Mutating a minibinder against a Cd(II)/Pb(II)-responsive transcriptional regulator

The target is the Cd(II)/Pb(II)-responsive transcriptional regulator from Gammaproteobacteria.

Target sequence: MMKIGELAKLTGCSVQTIRYYEKEKLLKSKTRSEGNFRLYDASAVEQLMFIKHCRSLDLALSEVRQLIELNQSPGTHCDDVNKMIDNHIEQVEQRMTELERLRQQLTSLRNSCSNNRTIEECGILQNLLAK

Starting binder: GPPSALEQFFIVFPRRDFERLLRRGSPAAARLFESFARFFEEDERRDRQGGGSDDDDDQDRRFNRQMDKFKRQFQRLLAQLQ

Modelled complex:
Amino acid sequence: MMKIGELAKLTGCSVQTIRYYEKEKLLKSKTRSEGNFRLYDASAVEQLMFIKHCRSLDLALSEVRQLIELNQSPGTHCDDVNKMIDNHIEQVEQRMTELERLRQQLTSLRNSCSNNRTIEECGILQNLLAK
Amino acid sequence: GPPSALEQFFIVFPRRDFERLLRRGSPAAARLFESFARFFEEDERRDRQGGGSDDDDDQDRRFNRQMDKFKRQFQRLLAQLQ
């Protein structure tokens, strides 16, 4: 049994993050100490590590909640999980496309200016000013 | 080192929605993040200095009240994008 500070150290989560997960009912303490402090067991460590893994994949907390709920219903089809992951992949692909577009714009902007030119002659500044 | 205020912010608030607010040039969105970061740093400091004087129910009430205020502020800003 451990208090929130020990749980935070063990999992690498902040105390504030653990409190927020408790507020959102994604984490539950096992019992309380005499001083009315929450006490957690190994299942809380496992739950936090699962949430951290999902978050490292940039899944929103609402998606993490859906995964937790689905895991509690072992007879449920994987189709809902597959749809969620497919949708997340599509969102990631959209961000990659946006980043590629930005990279191309910056490259084009950089190529619009030659060395040894005055500020008036600089294509980078002229393009930014024309906007 | 300890997790940043920015990391905690995106646990509470969806990154895409906050980015939409910033693209629209919302100064209120920047102020919301600044208020959140100050609260996060203050709450961390309080945990280090006075962690033995309050029980979890007292700490939860303070934390939950402030989180609810931040969430309401965020929702109002998102509604203004509509």
């Amino acid at each position: 049994m451990m208090k929130i500070g020990e749980l935070a150290k063990l999992t690498g989560c902040s105390v504030q993050t653990i409190r927020y997960y408790e507020k959102e009912k994604l984490l539950k303490s096992k019992t309380r100490s005499e001083g009315n402090f929450r006490l957690y067991d190994a299942s809380a460590v496992e739950q936090l590590m699962f949430i951290k893994h999902c978050r490292s994949l940039d899944l929103a907390l609402s998606e993490v909640r859906q995964l937790i709920e689905l895991n509690q219903s072992p007879g449920t089809h994987c189709d809902d999980v597959n749809k969620m992951i497919d949708n997340h992949i599509e969102q990631v692909e959209q961000r990659m496309t946006e980043l590629e577009r930005l990279r191309q714009q910056l490259t084009s902007l950089r190529n619009s200016c030659s060395n040894n030119r005055t500020i008036e002659e600089c294509g980078i500044l002229q393009n930014l000013l024309a906007k | 080192g300890p997790p940043s205020a920015l990391e905690q912010f995106f646990i509470v608030f969806p990154r895409r929605d906050f980015e939409r607010l910033l693209r629209r040039g919302s100064p209120a969105a920047a102020r919301l993040f600044e208020s959140f970061a100050r609260f996060f740093e203050e709450d961390e400091r309080r945990d280090r200095q006075g962690g033995g004087s309050d029980d979890d129910d007292d700490q939860d009430r303070r934390f939950n009240r402030q989180m609810d205020k931040f969430k309401r502020q965020f929702q109002r800003l998102l509604a203004q994008l509509q």

Every structure and effect described here is a computed prediction, plausible but untested by experiment.

1. Do the binder mutations I11V, D55E and D68T improve the fit? Ile11 rests on target Thr17, Tyr20 and Tyr21, Asp55 hydrogen-bonds to target Asn36, and Asp68 pairs with target Lys23. No, predicted binding worsens, and the starting design remains the current lead. Val11 reaches only Tyr21, Glu55 loses its partner, and neutral Thr68 cannot form the salt bridge. Any of these losses could contribute.

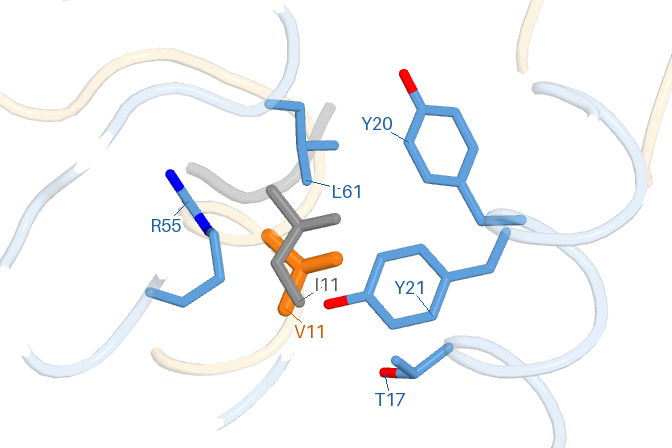
I11V near target Thr17, Tyr20 and Tyr21, with the old side chain gray, the new one orange and target residues blue. Throughout, dashed lines are the polar contacts of just the one model drawn; the discussion ignores those that don't recur across predictions.

2. True or false: E44K with D55K would outperform the current lead. Glu44 grazes target Gln16, while Asp55 bonds to target Asn36 from a loop. False, the two are predicted to tie. Lys44 still grazes Gln16 and Lys55 finds no steady partner, suggesting that the loop's hydrogen bond is dispensable.

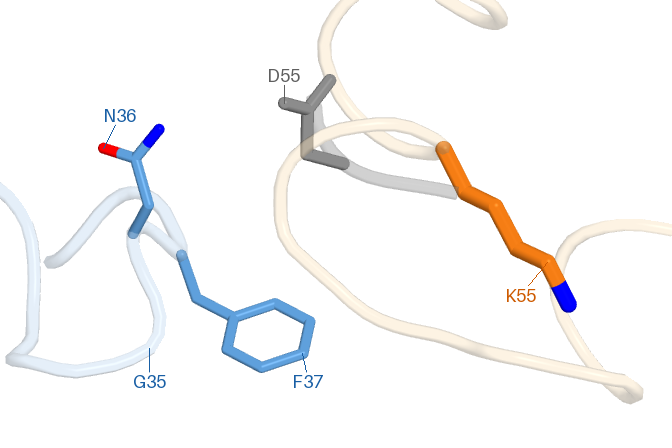
D55K near target Gly35, Asn36 and Phe37.

3. If the budget covers only improvements, does E19P with D43E qualify? Binder Glu19 pairs with target Arg95, and Asp43 engages target Gln16 and Arg19. It doesn't; modelled binding is flat. Both salt bridges go, though Glu43 keeps hold of Gln16, so neither bridge seems essential.

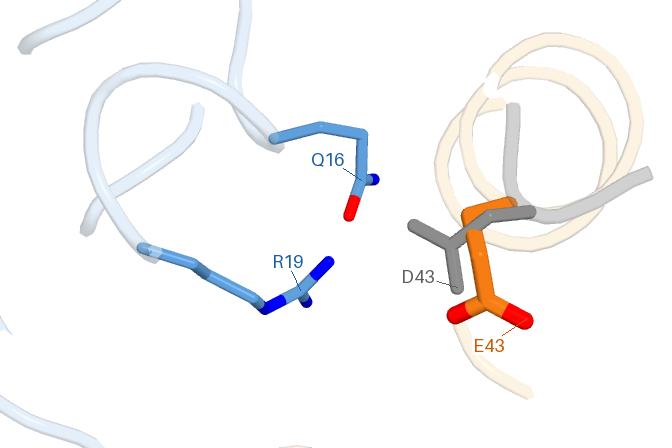
D43E near target Gln16 and Arg19.

4. What is the impact of Q8Y and R15H on binding strength? Gln8, in the first helix, lies against target Gln16 and Thr17 and hydrogen-bonds to the latter, while Arg15 pairs with target Asp58. Predicted strength decreases. Tyr8 bonds to the Gln16 backbone instead, His15 loses the salt bridge, and binder Ile11 slips off target Tyr20. The bulky ring may disturb neighbouring packing.

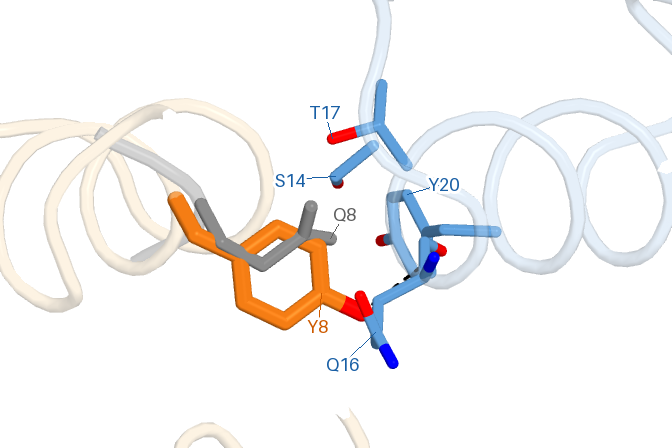
Q8Y near target Gln16, Thr17 and Tyr20.

5. What happens to affinity with Q8N, Q59A and F63Q? Gln8 bonds to target Thr17 and Gln59 to target Arg19, while Phe63, in the fourth helix, covers target Gln16, Arg19 and Tyr20. Computed affinity holds steady. Asn8 keeps a bond to Thr17, Ala59 scarcely reaches Arg19, and Gln63 gives up Tyr20 but still lies along the other two. New bridges from binder Asp56 and Asp60 to Arg19 may offset those lost from Asp43 and Asp47.

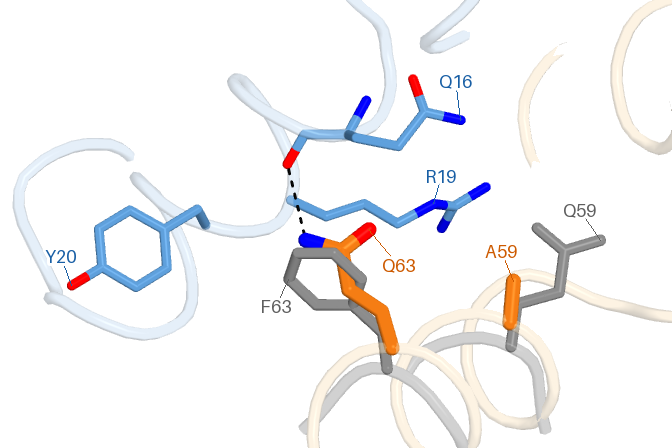
F63Q and Q59A near target Gln16, Arg19 and Tyr20.

6. How do R15Q and E19D affect recognition? The original second-helix residues form salt bridges with target Asp58 and Arg95, respectively. Recognition looks essentially the same in the model. Both bridges vanish, so they probably add little, as is common for ion pairs exposed to water.

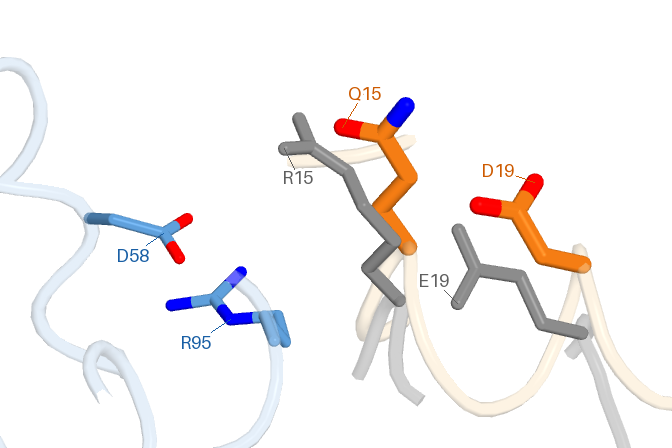
R15Q and E19D near target Asp58 and Arg95.

7. Do Q8E, F10Y and F63N make the surfaces more complementary? Gln8 bonds to target Thr17, the Phe10 backbone bonds to target Arg55, and Phe63 covers target Gln16, Arg19 and Tyr20. No, binding is predicted to worsen. Glu8 adds a bond to target Ser14 and Tyr10 keeps the backbone bond, but Asn63 only bonds to Gln16. Being shorter than the glutamine of round 5, it may leave too much surface uncovered.

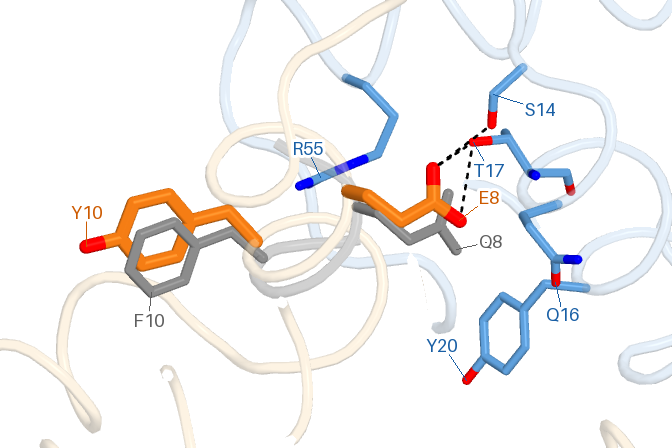
Q8E and F10Y near target Ser14, Thr17 and Arg55.

8. True or false: D47W with Q59E would beat the current lead. Asp47, in the third helix, touches target Val15, Gln16 and Arg19, and Gln59 bonds to that arginine. False, the model has them level. Trp47 settles on target Ile4 and Val15, while Glu59 merely leans on Arg19. Hydrophobic packing perhaps repays the lost polar bonds.

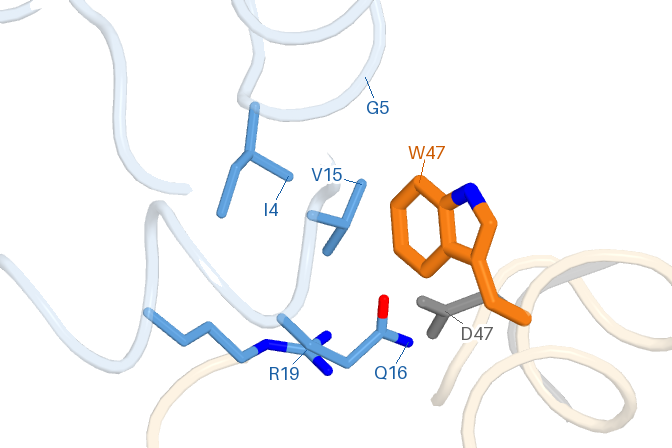
D47W near target Ile4, Val15 and Arg19.

9. Would F40H, D56I and K71Y earn a place in that budget? Phe40 rests on target Gln16, Asp56 contacts target Phe37 and the Arg38 backbone, and Lys71 bonds to target Tyr20 and Glu24. They wouldn't; predicted binding goes down. His40 and Ile56 retain their packing, but the Arg38 bond goes and Tyr71 holds nothing. Losing both of the lysine's partners is a plausible cause.

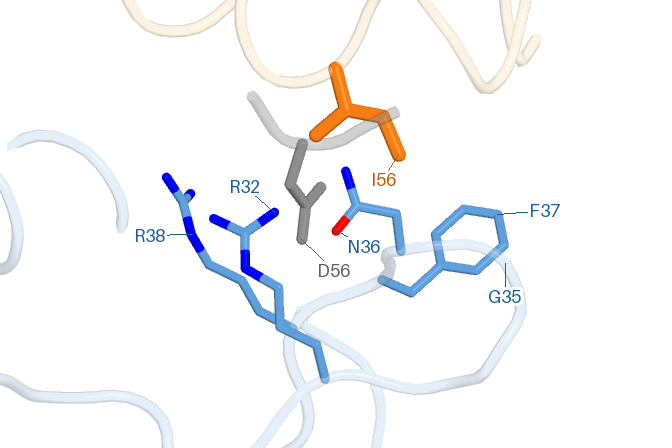
D56I near target Asn36, Phe37 and Arg38.

10. What do F40M, F63D and D68T do to binding strength? The two phenylalanines flank target Gln16, with Phe63 also covering target Arg19 and Tyr20, and Asp68 pairs with target Lys23. Modelled strength decreases. Met40 stays on Gln16 and Asp63 bridges to Arg19, but Thr68 loses Lys23 and binder Gln8 lets go of target Thr17. A new charge pair may be poor payment for the ring's broad packing.

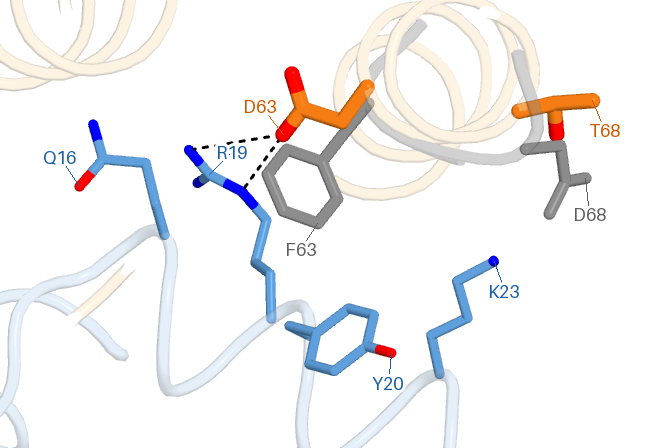
F63D and D68T near target Arg19, Tyr20 and Lys23.

11. Where does affinity go with R16P and E44R? Binder Arg16 brushes target Gln91, and Glu44 brushes target Gln16. It is expected to hold steady. Pro16 makes no lasting contact and Arg44 remains marginal, so there was probably little to lose.

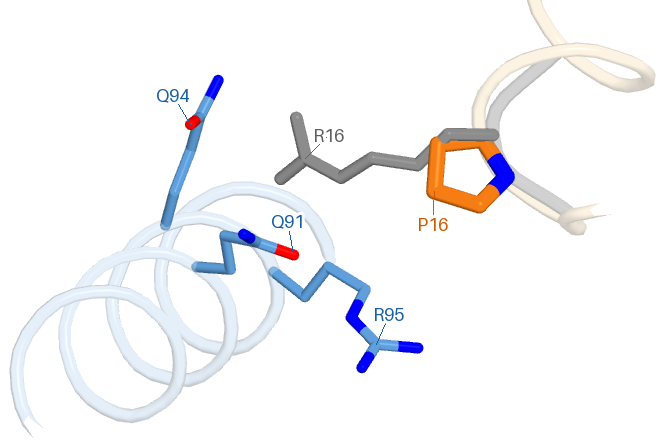
R16P near target Gln91, Gln94 and Arg95.

12. How does recognition respond to V12Y, E44I and N64S? Val12 sits against target Tyr20, Glu44 skims target Gln16, and Asn64 lies on target Lys23. Predicted recognition suffers badly. The model cannot place the binder reliably, so there are no new contacts to read. A tyrosine crowding the valine's space is one possible cause, but it is not tested alone.

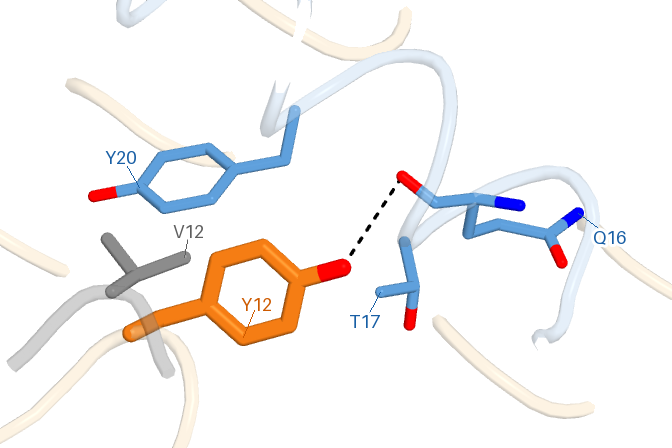
V12Y near target Gln16, Thr17 and Tyr20.

13. Is the interface better matched with Q8R, D55A and D68E? The original residues bond to target Thr17, Asn36 and Lys23, respectively. No, computed binding worsens. Arg8 hardly touches the target, Ala55 loses Asn36, and Glu68 keeps its bridge but approaches the like charge of target Glu24. Poor packing at position 8 and that repulsion may both count.

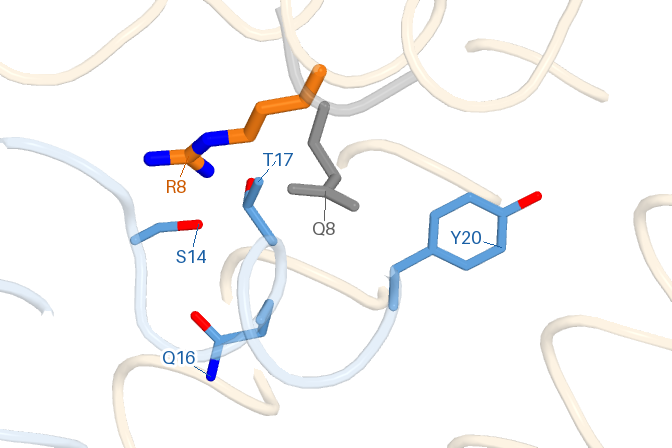
Q8R near target Ser14, Gln16 and Thr17.

14. True or false: D43R, D54Y and D57H together would surpass the current lead. Asp43 holds target Gln16 and Arg19, Asp54 grazes target Phe37, and Asp57 binds target Arg32 and Asn36. False, a tie is predicted. Arg43 keeps Gln16 but faces the positive Arg19, while Tyr54 and His57 hold nothing. Binder Glu44 gains a grip on Gln16, though that hardly explains such tolerance.

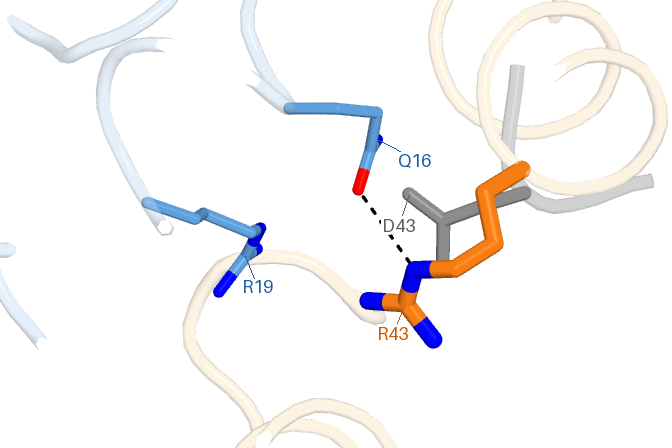
D43R near target Gln16 and Arg19.

15. Does F33K with D54E merit a share of the budget? Phe33, in the third helix, has no steady target contact, and Asp54, in the loop, just reaches target Phe37. It does; predicted binding goes up, and this becomes the current lead. Neither new residue gains a contact, so the cause is unclear. It may be indirect, since binder Ile11, Glu44 and Asp60 now meet target Arg55, Gln16 and Arg19, respectively.

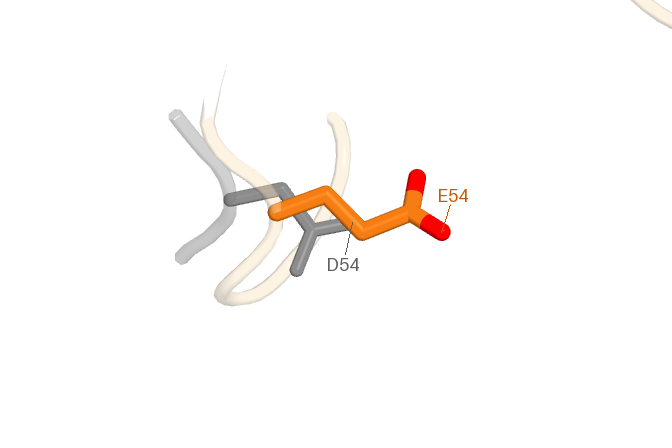
D54E, with no target residue close enough to be drawn.

16. How is binding strength changed by adding Q8L, D47Y and D56P? In the current lead, Gln8 bonds to target Thr17, Asp47 to target Gln16 and Arg19, and Asp56 lies against target Phe37 and Arg38. Predicted strength increases, and these mutations are kept. Leu8 spans target Gln16, Thr17 and Tyr20. Tyr47 rests on target Val15 and bonds to the target's Gly5 backbone, while Pro56 nestles against target Asn36 and Phe37. Trading polar bonds for close packing probably helps, though no single mutation can claim the gain.

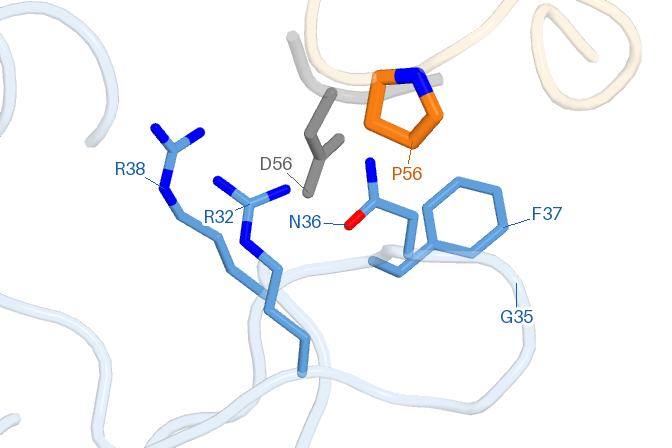
D56P near target Asn36, Phe37 and Arg38.

The best design carries Q8L, F33K, D47Y, D54E and D56P. It is predicted to bind far better than the start, with a confidently modelled interface.

Final binder: GPPSALELFFIVFPRRDFERLLRRGSPAAARLKESFARFFEEDERRYRQGGGSEDPDDQDRRFNRQMDKFKRQFQRLLAQLQ

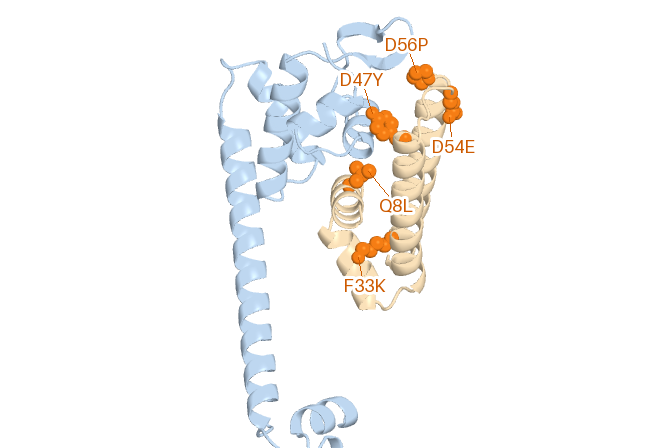
The final complex, with the target pale blue, the binder pale orange and the side chains that differ from the start as orange spheres.

So what does this target want? The predictions favor nonpolar cover for its helix running from Val15 to Glu24, especially around Tyr20. The binder supplies this with aliphatic Leu8, Ile11, Val12 and Met67 and aromatic Phe40 and Phe63. Beside them, the best design places a hydrogen-bonding ring at position 47 and a compact proline at 56. Around the edge, it matches charges, with binder Asp68 facing target Lys23 and binder Lys71 facing target Glu24, whereas the salt bridges from binder positions 15, 19, 43 and 57 appear expendable.

The changes to avoid, all judged from combined mutations, are a charged or aromatic residue at binder position 8, a smaller one at 11, a bulky one at 12, a short polar one at 63, and replacement of Asp68 or Lys71.